# Side-chain replacements in a minibinder against a MarR-type protein from Opitutae

The binder covered a largely helical surface on its target, an HTH marR-type domain-containing protein from Opitutae. Most of this surface lay along one helix, where nonpolar side chains were interspersed with polar and charged ones. All structures were generated by a model, and effects on binding were predicted by evaluating those interfaces, not measured.

Target sequence: MLGAPNLEDMHVMANSVRRVYNRLKHSTDLLHKDTGVSAPKRTLLMDLNRYGPQAVPALASARFISRQIIQTQVNDLAEMGYVVAKPNPGHKRSSLMSLTASGQTFVEHMIARENVFLQEIGWLPDAGELATCVKVLDAINTHLAASEADSGR

Starting binder, 94 residues: SRSDRQFRALLRAAIREARRIQATGRPTAADFRRLLREVERRARRITLTPDKQDGVPVIIWIIKVLERFAARGRPTGKILRLLLAYLRLTLRRY

Backbone model:
Amino acid sequence: MLGAPNLEDMHVMANSVRRVYNRLKHSTDLLHKDTGVSAPKRTLLMDLNRYGPQAVPALASARFISRQIIQTQVNDLAEMGYVVAKPNPGHKRSSLMSLTASGQTFVEHMIARENVFLQEIGWLPDAGELATCVKVLDAINTHLAASEADSGR
Amino acid sequence: SRSDRQFRALLRAAIREARRIQATGRPTAADFRRLLREVERRARRITLTPDKQDGVPVIIWIIKVLERFAARGRPTGKILRLLLAYLRLTLRRY
């Protein structure tokens, strides 16, 4: 039987996640530097591509940042022609941020560069390692969210 | 439109050349330099809309990565497949 996990192992993992996050952000900024789209704006575009149109409060909540910061990012992306506000079928006085056709094309450009970048690194974990990593990270997110709900926060 | 037809022709030419290079089994840096020059030459002759202008730099960037890999004796097969996938995806748009 493998040894039981201890709290030190959890701290080591958490520190590693923070270092990887910072490295990916830096690499993403460099990879897309010629476009004027920073890593935060890249992630906002990817979220809209993956999950569809979303309101600013939802985008802010999902990323744990202020609505004002999200609104600034959305305004910048709208000025670039990548995002537009569309009517919200359930709430006529609110808007859903949506990718334009140009925004969708730009997401395809980013994905193409990112896929080549991943191959350029020259190393990728095997599929089993990646699946386990994702499973553990998803479980941590789920339990943290449940803990926040239980605390009344 | 004329711009769309010209861009599709650029994409088709790039696909054809990339497949020819792939079929050699041993692509060289010179192969990718020739592909790069052909893409650049065709792009200069097209009046590109902003969306097409965004795509050409991506194509050029990937070809330059392929050239570097070939020059250093690194395998190019996976990245060349990614280039072909991107070119085909882009072609369907126009």
């Amino acid at each position: 039987m493998l040894g039981a996990p201890n709290l030190e192992d959890m701290h080591v993992m958490a520190n590693s996640v923070r270092r990887v996050y910072n490295r990916l952000k830096h690499s993403t900024d460099l990879l897309h530097k010629d476009t004027g789209v920073s890593a935060p704006k890249r992630t906002l575009l990817m979220d809209l591509n993956r999950y569809g149109p979303q309101a600013v409060p939802a985008l802010a909540s999902a990323r744990f940042i202020s609505r004002q910061i999200i609104q600034t990012q959305v305004n910048d992306l709208a000025e670039m022609g990548y995002v537009v506000a569309k009517p919200n079928p359930g709430h006529k006085r609110s808007s859903l941020m949506s990718l334009t056709a140009s925004g969708q094309t730009f997401v395809e450009h980013m994905i193409a560069r990112e896929n080549v970048f991943l191959q350029e690194i020259g190393w990728l974990p095997d599929a089993g390692e990646l699946a386990t990593c994702v499973k553990v990270l998803d479980a941590i997110n789920t339990h943290l969210a449940a803990s926040e709900a239980d605390s009344g926060r | 439109s004329r711009s769309d037809r010209q861009f599709r022709a650029l994409l088709r030419a790039a696909i054809r050349e990339a497949r020819r290079i792939q079929a050699t089994g041993r692509p060289t840096a010179a192969d990718f330099r020739r592909l790069l020059r052909e893409v650049e030459r065709r792009a200069r002759r097209i009046t590109l809309t902003p969306d097409k202008q965004d795509g050409v730099p991506v194509i050029i960037w990937i070809i330059k990565v392929l050239e570097r890999f070939a020059a250093r004796g690194r395998p190019t097969g996976k990245i060349l497949r990614l280039l072909l996938a991107y070119l085909r995806l882009t072609l369907r748009r126009y």

The binder's helices 3 and 4 faced the target helix from Thr105 to Glu120 and also reached target Leu31. Each step made replacements in the current lead, initially the starting binder, and was compared with it.

(1) The first step was Asp54Leu/Val65Thr/Ile79Thr. In helix 3, Asp54 had grazed target His109 and Val65 had rested on target Val116 and Glu120, while Ile79 in helix 4 had met target Val116 and Gln119. The variant was predicted to bind worse and was dropped. The model could not place it reliably. Two new hydroxyl groups beside nonpolar target Val116 may have been costly to bury, although Leu54 could also have contributed.

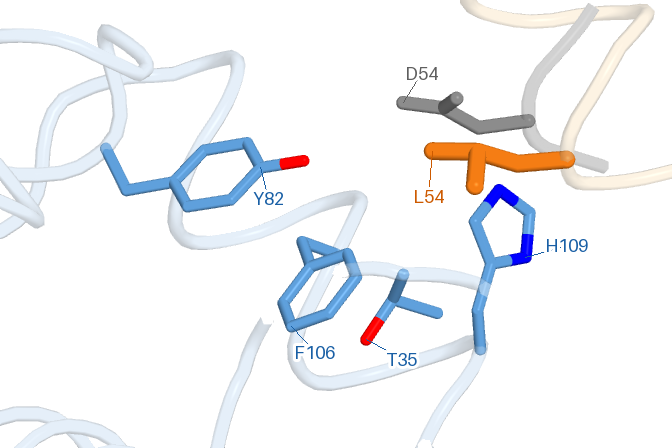
Asp54Leu near target Thr35, Tyr82, Phe106 and His109, with the old side chain in gray, the new one in orange and target residues in blue. Here and below, any dashes link polar atoms that lie close in one sampled model; the discussion ignores those that don't recur across predictions.

(2) Arg68Gln/Arg74Gln changed two partners of target Glu120. Arg68 in helix 3 had formed a salt bridge with it, and Arg74 in the following loop had hydrogen-bonded to its backbone. The pair was expected to hurt, and both arginines stayed. Gln68 only brushed Glu120, and Gln74 made no lasting contact. Shorter, neutral side chains probably served this acidic site less well.

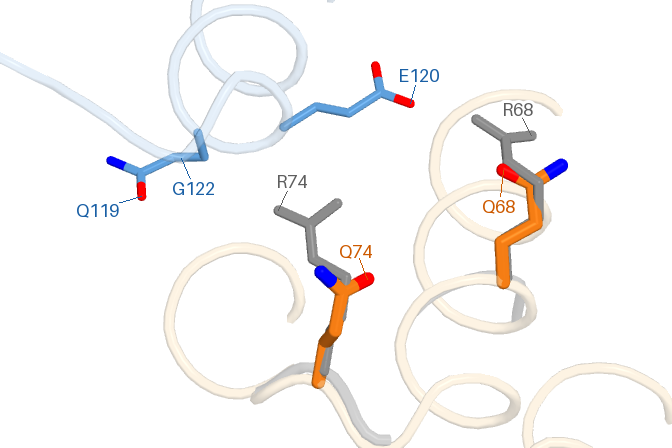
Arg68Gln and Arg74Gln beside target Gln119, Glu120 and Gly122.

(3) Asp54Gly/Tyr86Phe removed the aspartate that grazed target His109 and the hydroxyl of Tyr86, a helix 4 residue that had hydrogen-bonded to His109 and lain against it and target Ala112. The design was more likely to bind, by the model, and became the current lead. Phe86 kept both packing contacts without the hydrogen bond, and Gly54 still grazed His109. The ring apparently mattered more than its hydroxyl, but either replacement could have supplied the gain.

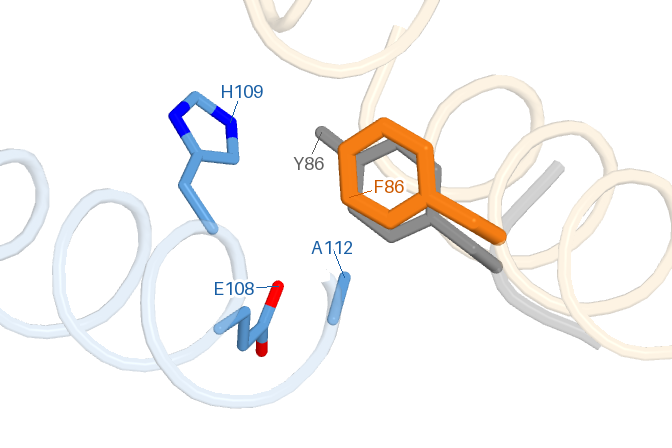
Tyr86Phe beside target Glu108, His109 and Ala112.

(4) Leu82Phe enlarged a helix 4 side chain that had sat against target Asn115 and Val116. This single replacement was predicted to bind far worse and was rejected. No dependable bound arrangement emerged. The site probably had room for a leucine but not for a rigid aromatic ring.

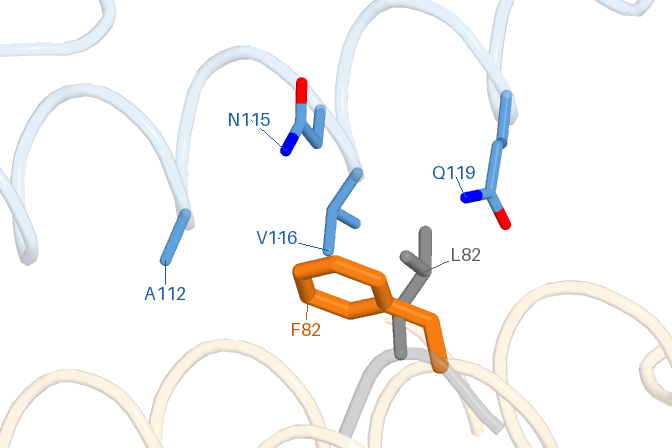
Leu82Phe among target Ala112, Asn115, Val116 and Gln119.

(5) Next came Arg74Asn/Ile79Ser/Arg93Asn. Arg74 had bonded to the backbone of target Glu120, and Ile79 had covered target Val116 and Gln119. Arg93, at the end of helix 4, had packed against and hydrogen-bonded to target Thr105 and formed a salt bridge with target Glu108. The set was expected to hurt greatly and was discarded. Its position on the target was uncertain. Short polar side chains plausibly lacked both the reach of the arginines and the nonpolar bulk of isoleucine.

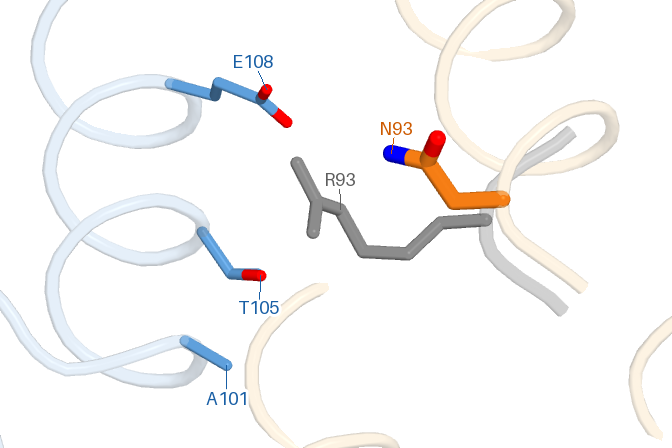
Arg93Asn near target Ala101, Thr105 and Glu108.

(6) Pro50Lys altered a residue at the start of helix 3 that had no consistent target contact. The variant was predicted to bind better and took over as the current lead. Lys50 made no consistent contact either, and the hydrogen bond from Arg93 to target Thr105 disappeared, so the contacts did not explain the gain.

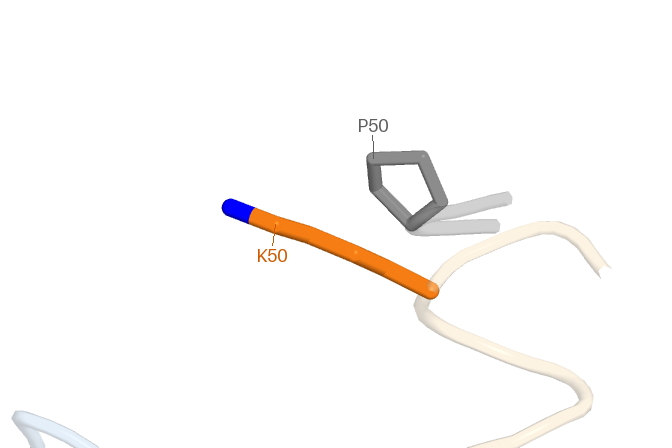
Pro50Lys, with no target residue close enough to be drawn.

(7) Asp51Glu lengthened a helix 3 side chain that had hydrogen-bonded to target Ser102. Predicted binding was essentially unchanged, and Asp51 was retained. Glu51 had no stable partner on the target, suggesting that this peripheral hydrogen bond contributed little.

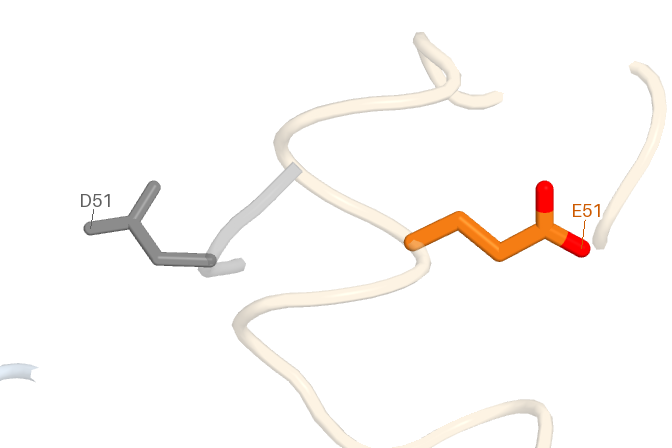
Asp51Glu, with the old binder laid onto the new pose and no target residue close enough to be drawn.

(8) Glu40Arg/Trp61Phe/Phe69Arg spanned two helices. Glu40 in helix 2 had no regular target contact. In helix 3, Trp61 had nestled against target Leu31, Arg113 and Val116, and Phe69 had lain on target Glu120. By the model, this design was more likely to bind, and it became the current lead. Phe61 kept all three partners, Arg69 just reached Glu120, and Arg40 stayed clear of the interface, while Arg74 lost its backbone hydrogen bond. The smaller ring may have fitted better, or added positive charge may have suited the nearby glutamate, but neither effect was isolated.

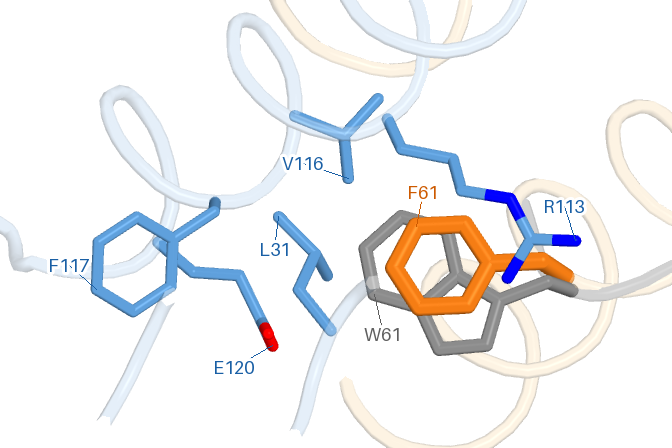
Trp61Phe among target Leu31, Arg113, Val116, Phe117 and Glu120.

(9) Val65Glu/Leu82Phe changed two neighbors of target Val116. Val65 had also touched target Glu120, and Leu82 target Asn115 and Gln119. The variant was far less likely to bind, by the model, and was set aside. No reliable complex was obtained. Phe82 alone had produced a large predicted loss in step 4, so the cost of Glu65 was unknown, although a carboxylate between a valine and another glutamate would be chemically unfavorable.

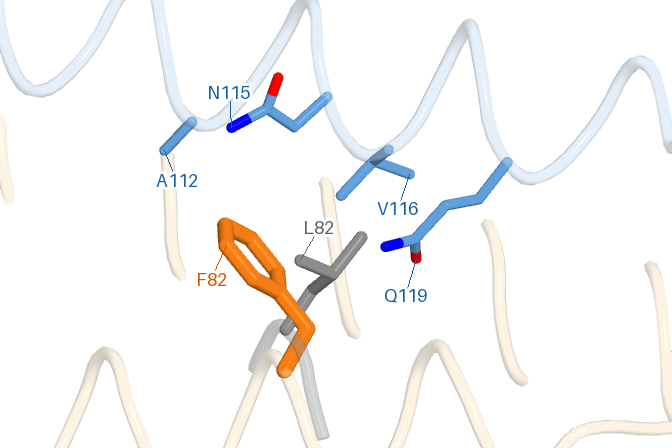
Leu82Phe with target Ala112, Asn115, Val116 and Gln119.

(10) Lys78Arg/Leu82Ala/Leu89Asn lay entirely in helix 4. Lys78 had leaned on target Gln119, Leu82 on target Asn115, Val116 and Gln119, and Leu89 on target Glu108. The combination was expected to hurt and was not kept. Arg78 preserved its contact, but Ala82 scarcely reached Val116 and Asn89 lost its hold. Contacts present in the current lead also vanished elsewhere: Lys50 with target Tyr82 and the Met80 backbone, and Asp51 with target Thr105. Reduced packing from the two leucines was the likeliest cause.

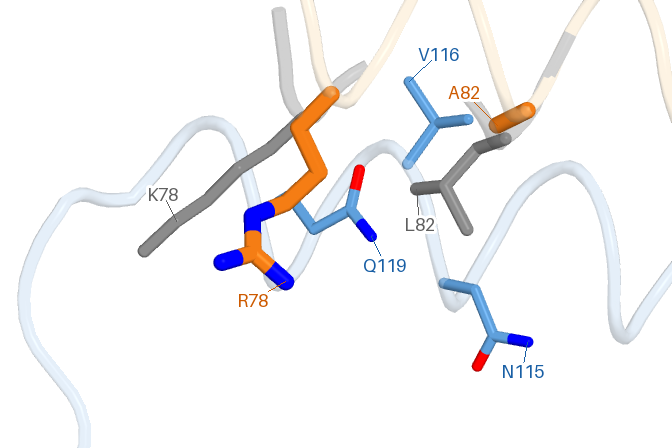
Leu82Ala and Lys78Arg beside target Asn115, Val116 and Gln119.

(11) Ile79Lys/Leu82Val/Arg93Pro also fell in helix 4. Ile79 and Leu82 had together covered target Asn115, Val116 and Gln119, and Arg93 had bonded to target Thr105 and Glu108. Binding was predicted to be much worse, and the current lead stood. The model found no convincing placement. Lysine brought charge to a nonpolar contact, valine shortened its neighbor, and proline could not form the salt bridge. Any of these might have been responsible.

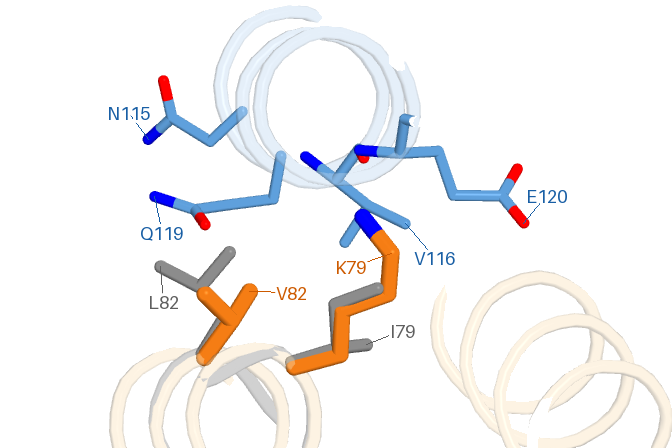
Leu82Val and Ile79Lys near target Asn115, Val116, Gln119 and Glu120, with the variant laid onto the earlier design's pose.

(12) In Val58Phe/Leu89Gly, one side chain grew and another was removed. Val58 in helix 3 had fitted against target His109 and Arg113, and Leu89 against target Glu108. These replacements were expected to hurt severely and were abandoned. The bound arrangement was unresolved. Phenylalanine may have crowded a site suited to valine, while glycine offered no packing and tends to destabilize helices.

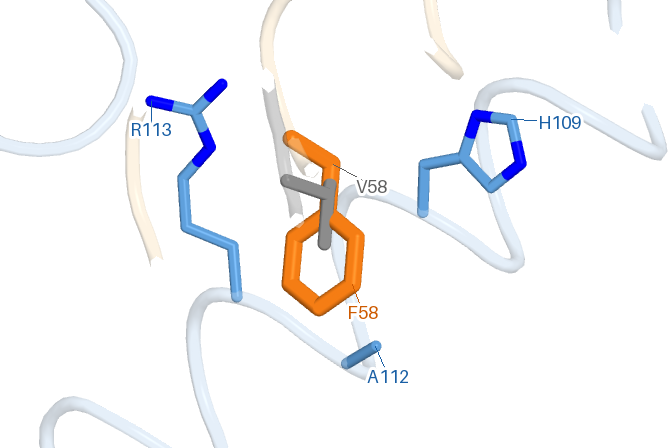
Val58Phe beside target His109, Ala112 and Arg113.

(13) Phe61Leu/Val65Phe/Phe86Tyr reshaped three packing residues. Phe61 had contacted target Leu31, Arg113 and Val116, Val65 target Val116 and Glu120, and Phe86 target His109 and Ala112. The model rated the variant far less likely to bind, and it went no further. It could not be positioned with confidence. Because Tyr86 had been accommodated in the starting complex, the redistribution of bulk around target Val116 was the more plausible cause.

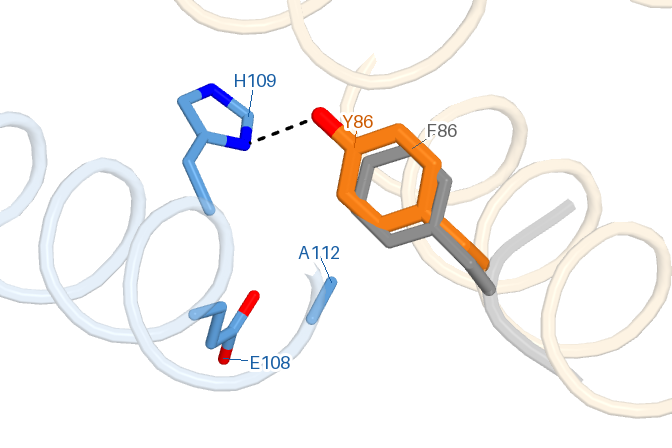
Phe86Tyr next to target Glu108, His109 and Ala112.

(14) Val58Phe/Phe61Ser/Arg93Gln altered the valine against target His109 and Arg113, the ring against target Leu31, Arg113 and Val116, and the arginine bonded to target Thr105 and Glu108. The design was predicted to bind far worse and was rejected. Phe58 touched only Arg113, Ser61 had no persistent contact, and Gln93 rested on Thr105 without the salt bridge. Binder Thr90 gained a hydrogen bond to target His109, but Lys50 lost target Met80 and Tyr82, and Asp51 lost target Ser102. Removing the ring and the charge probably weakened the interface at two separate sites.

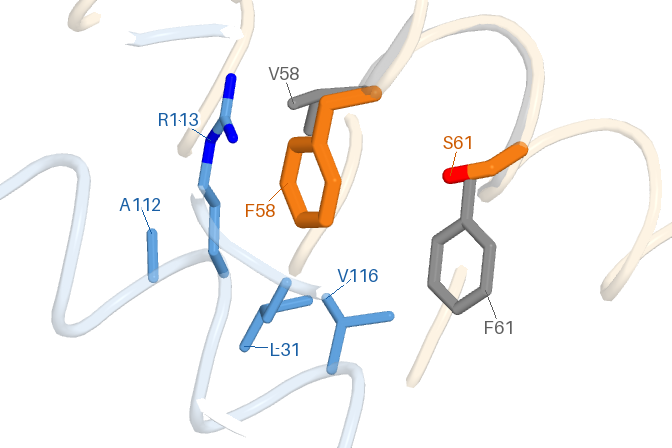
Val58Phe and Phe61Ser near target Leu31, Ala112, Arg113 and Val116, with the old binder laid onto the new pose.

(15) Leu11Val/Pro57Ala/Thr76Ala involved Leu11 in helix 1 and Thr76 in a loop, neither in sustained contact with the target, and Pro57 in helix 3, which had skimmed target Asp34 and Arg113. The set was expected to help and was adopted. The new residues contacted the target no more than the old ones had. Elsewhere, Arg69 gained a salt bridge with target Glu120, Ile79 packed against that glutamate, and Arg93 packed against target Thr105, while Val58 lost target Arg113. Removing a proline may have let helix 3 settle differently, although that replacement was not tested alone.

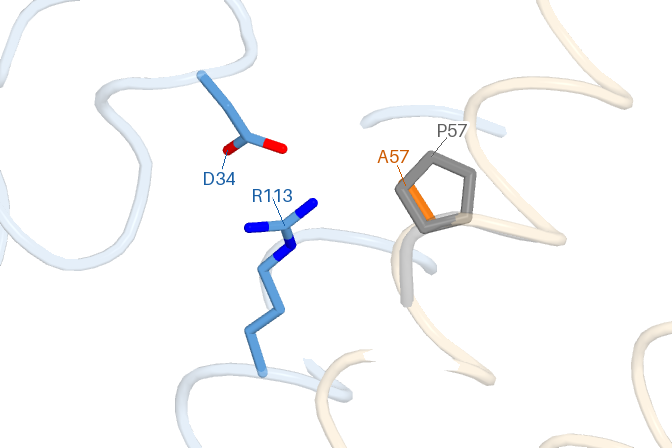
Pro57Ala near target Asp34 and Arg113.

The design from step 15 was the best overall. It combined the replacements of steps 3, 6, 8 and 15, had a confidently modelled interface, and was predicted to bind far better than the starting binder.

Final binder: SRSDRQFRALVRAAIREARRIQATGRPTAADFRRLLREVRRRARRITLTKDKQGGVAVIIFIIKVLERRAARGRPAGKILRLLLAFLRLTLRRY

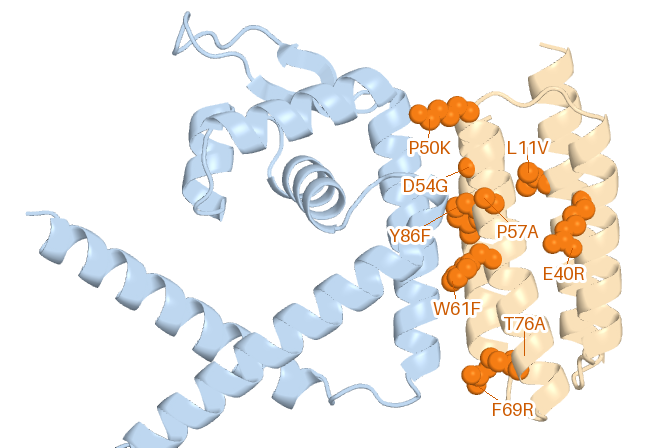
The whole final complex, with the target in pale blue, the binder in pale orange and side chains that differ from the start as orange spheres.

The predictions favored a closely fitted nonpolar cluster around target Val116, formed by binder Phe61, Ile62, Val65, Ile79 and Leu82. Further along the target helix, they favored compact Val58 and aromatic Phe86 against His109, with Leu89 against Glu108. Long, positively charged side chains suited the flanking acids, with binder Arg69 paired to target Glu120 and Arg93 to target Glu108. The hydrogen bonds from binder positions 51, 74 and 86 appeared dispensable.

The clearest replacement to avoid was phenylalanine at binder position 82. Variants also fared worse in the model when they had polar residues at 65 or 79, extra bulk at 58 or 65, no ring at 61, smaller side chains at 82 or 89, or no charge at 93, although those replacements were only tested in combination.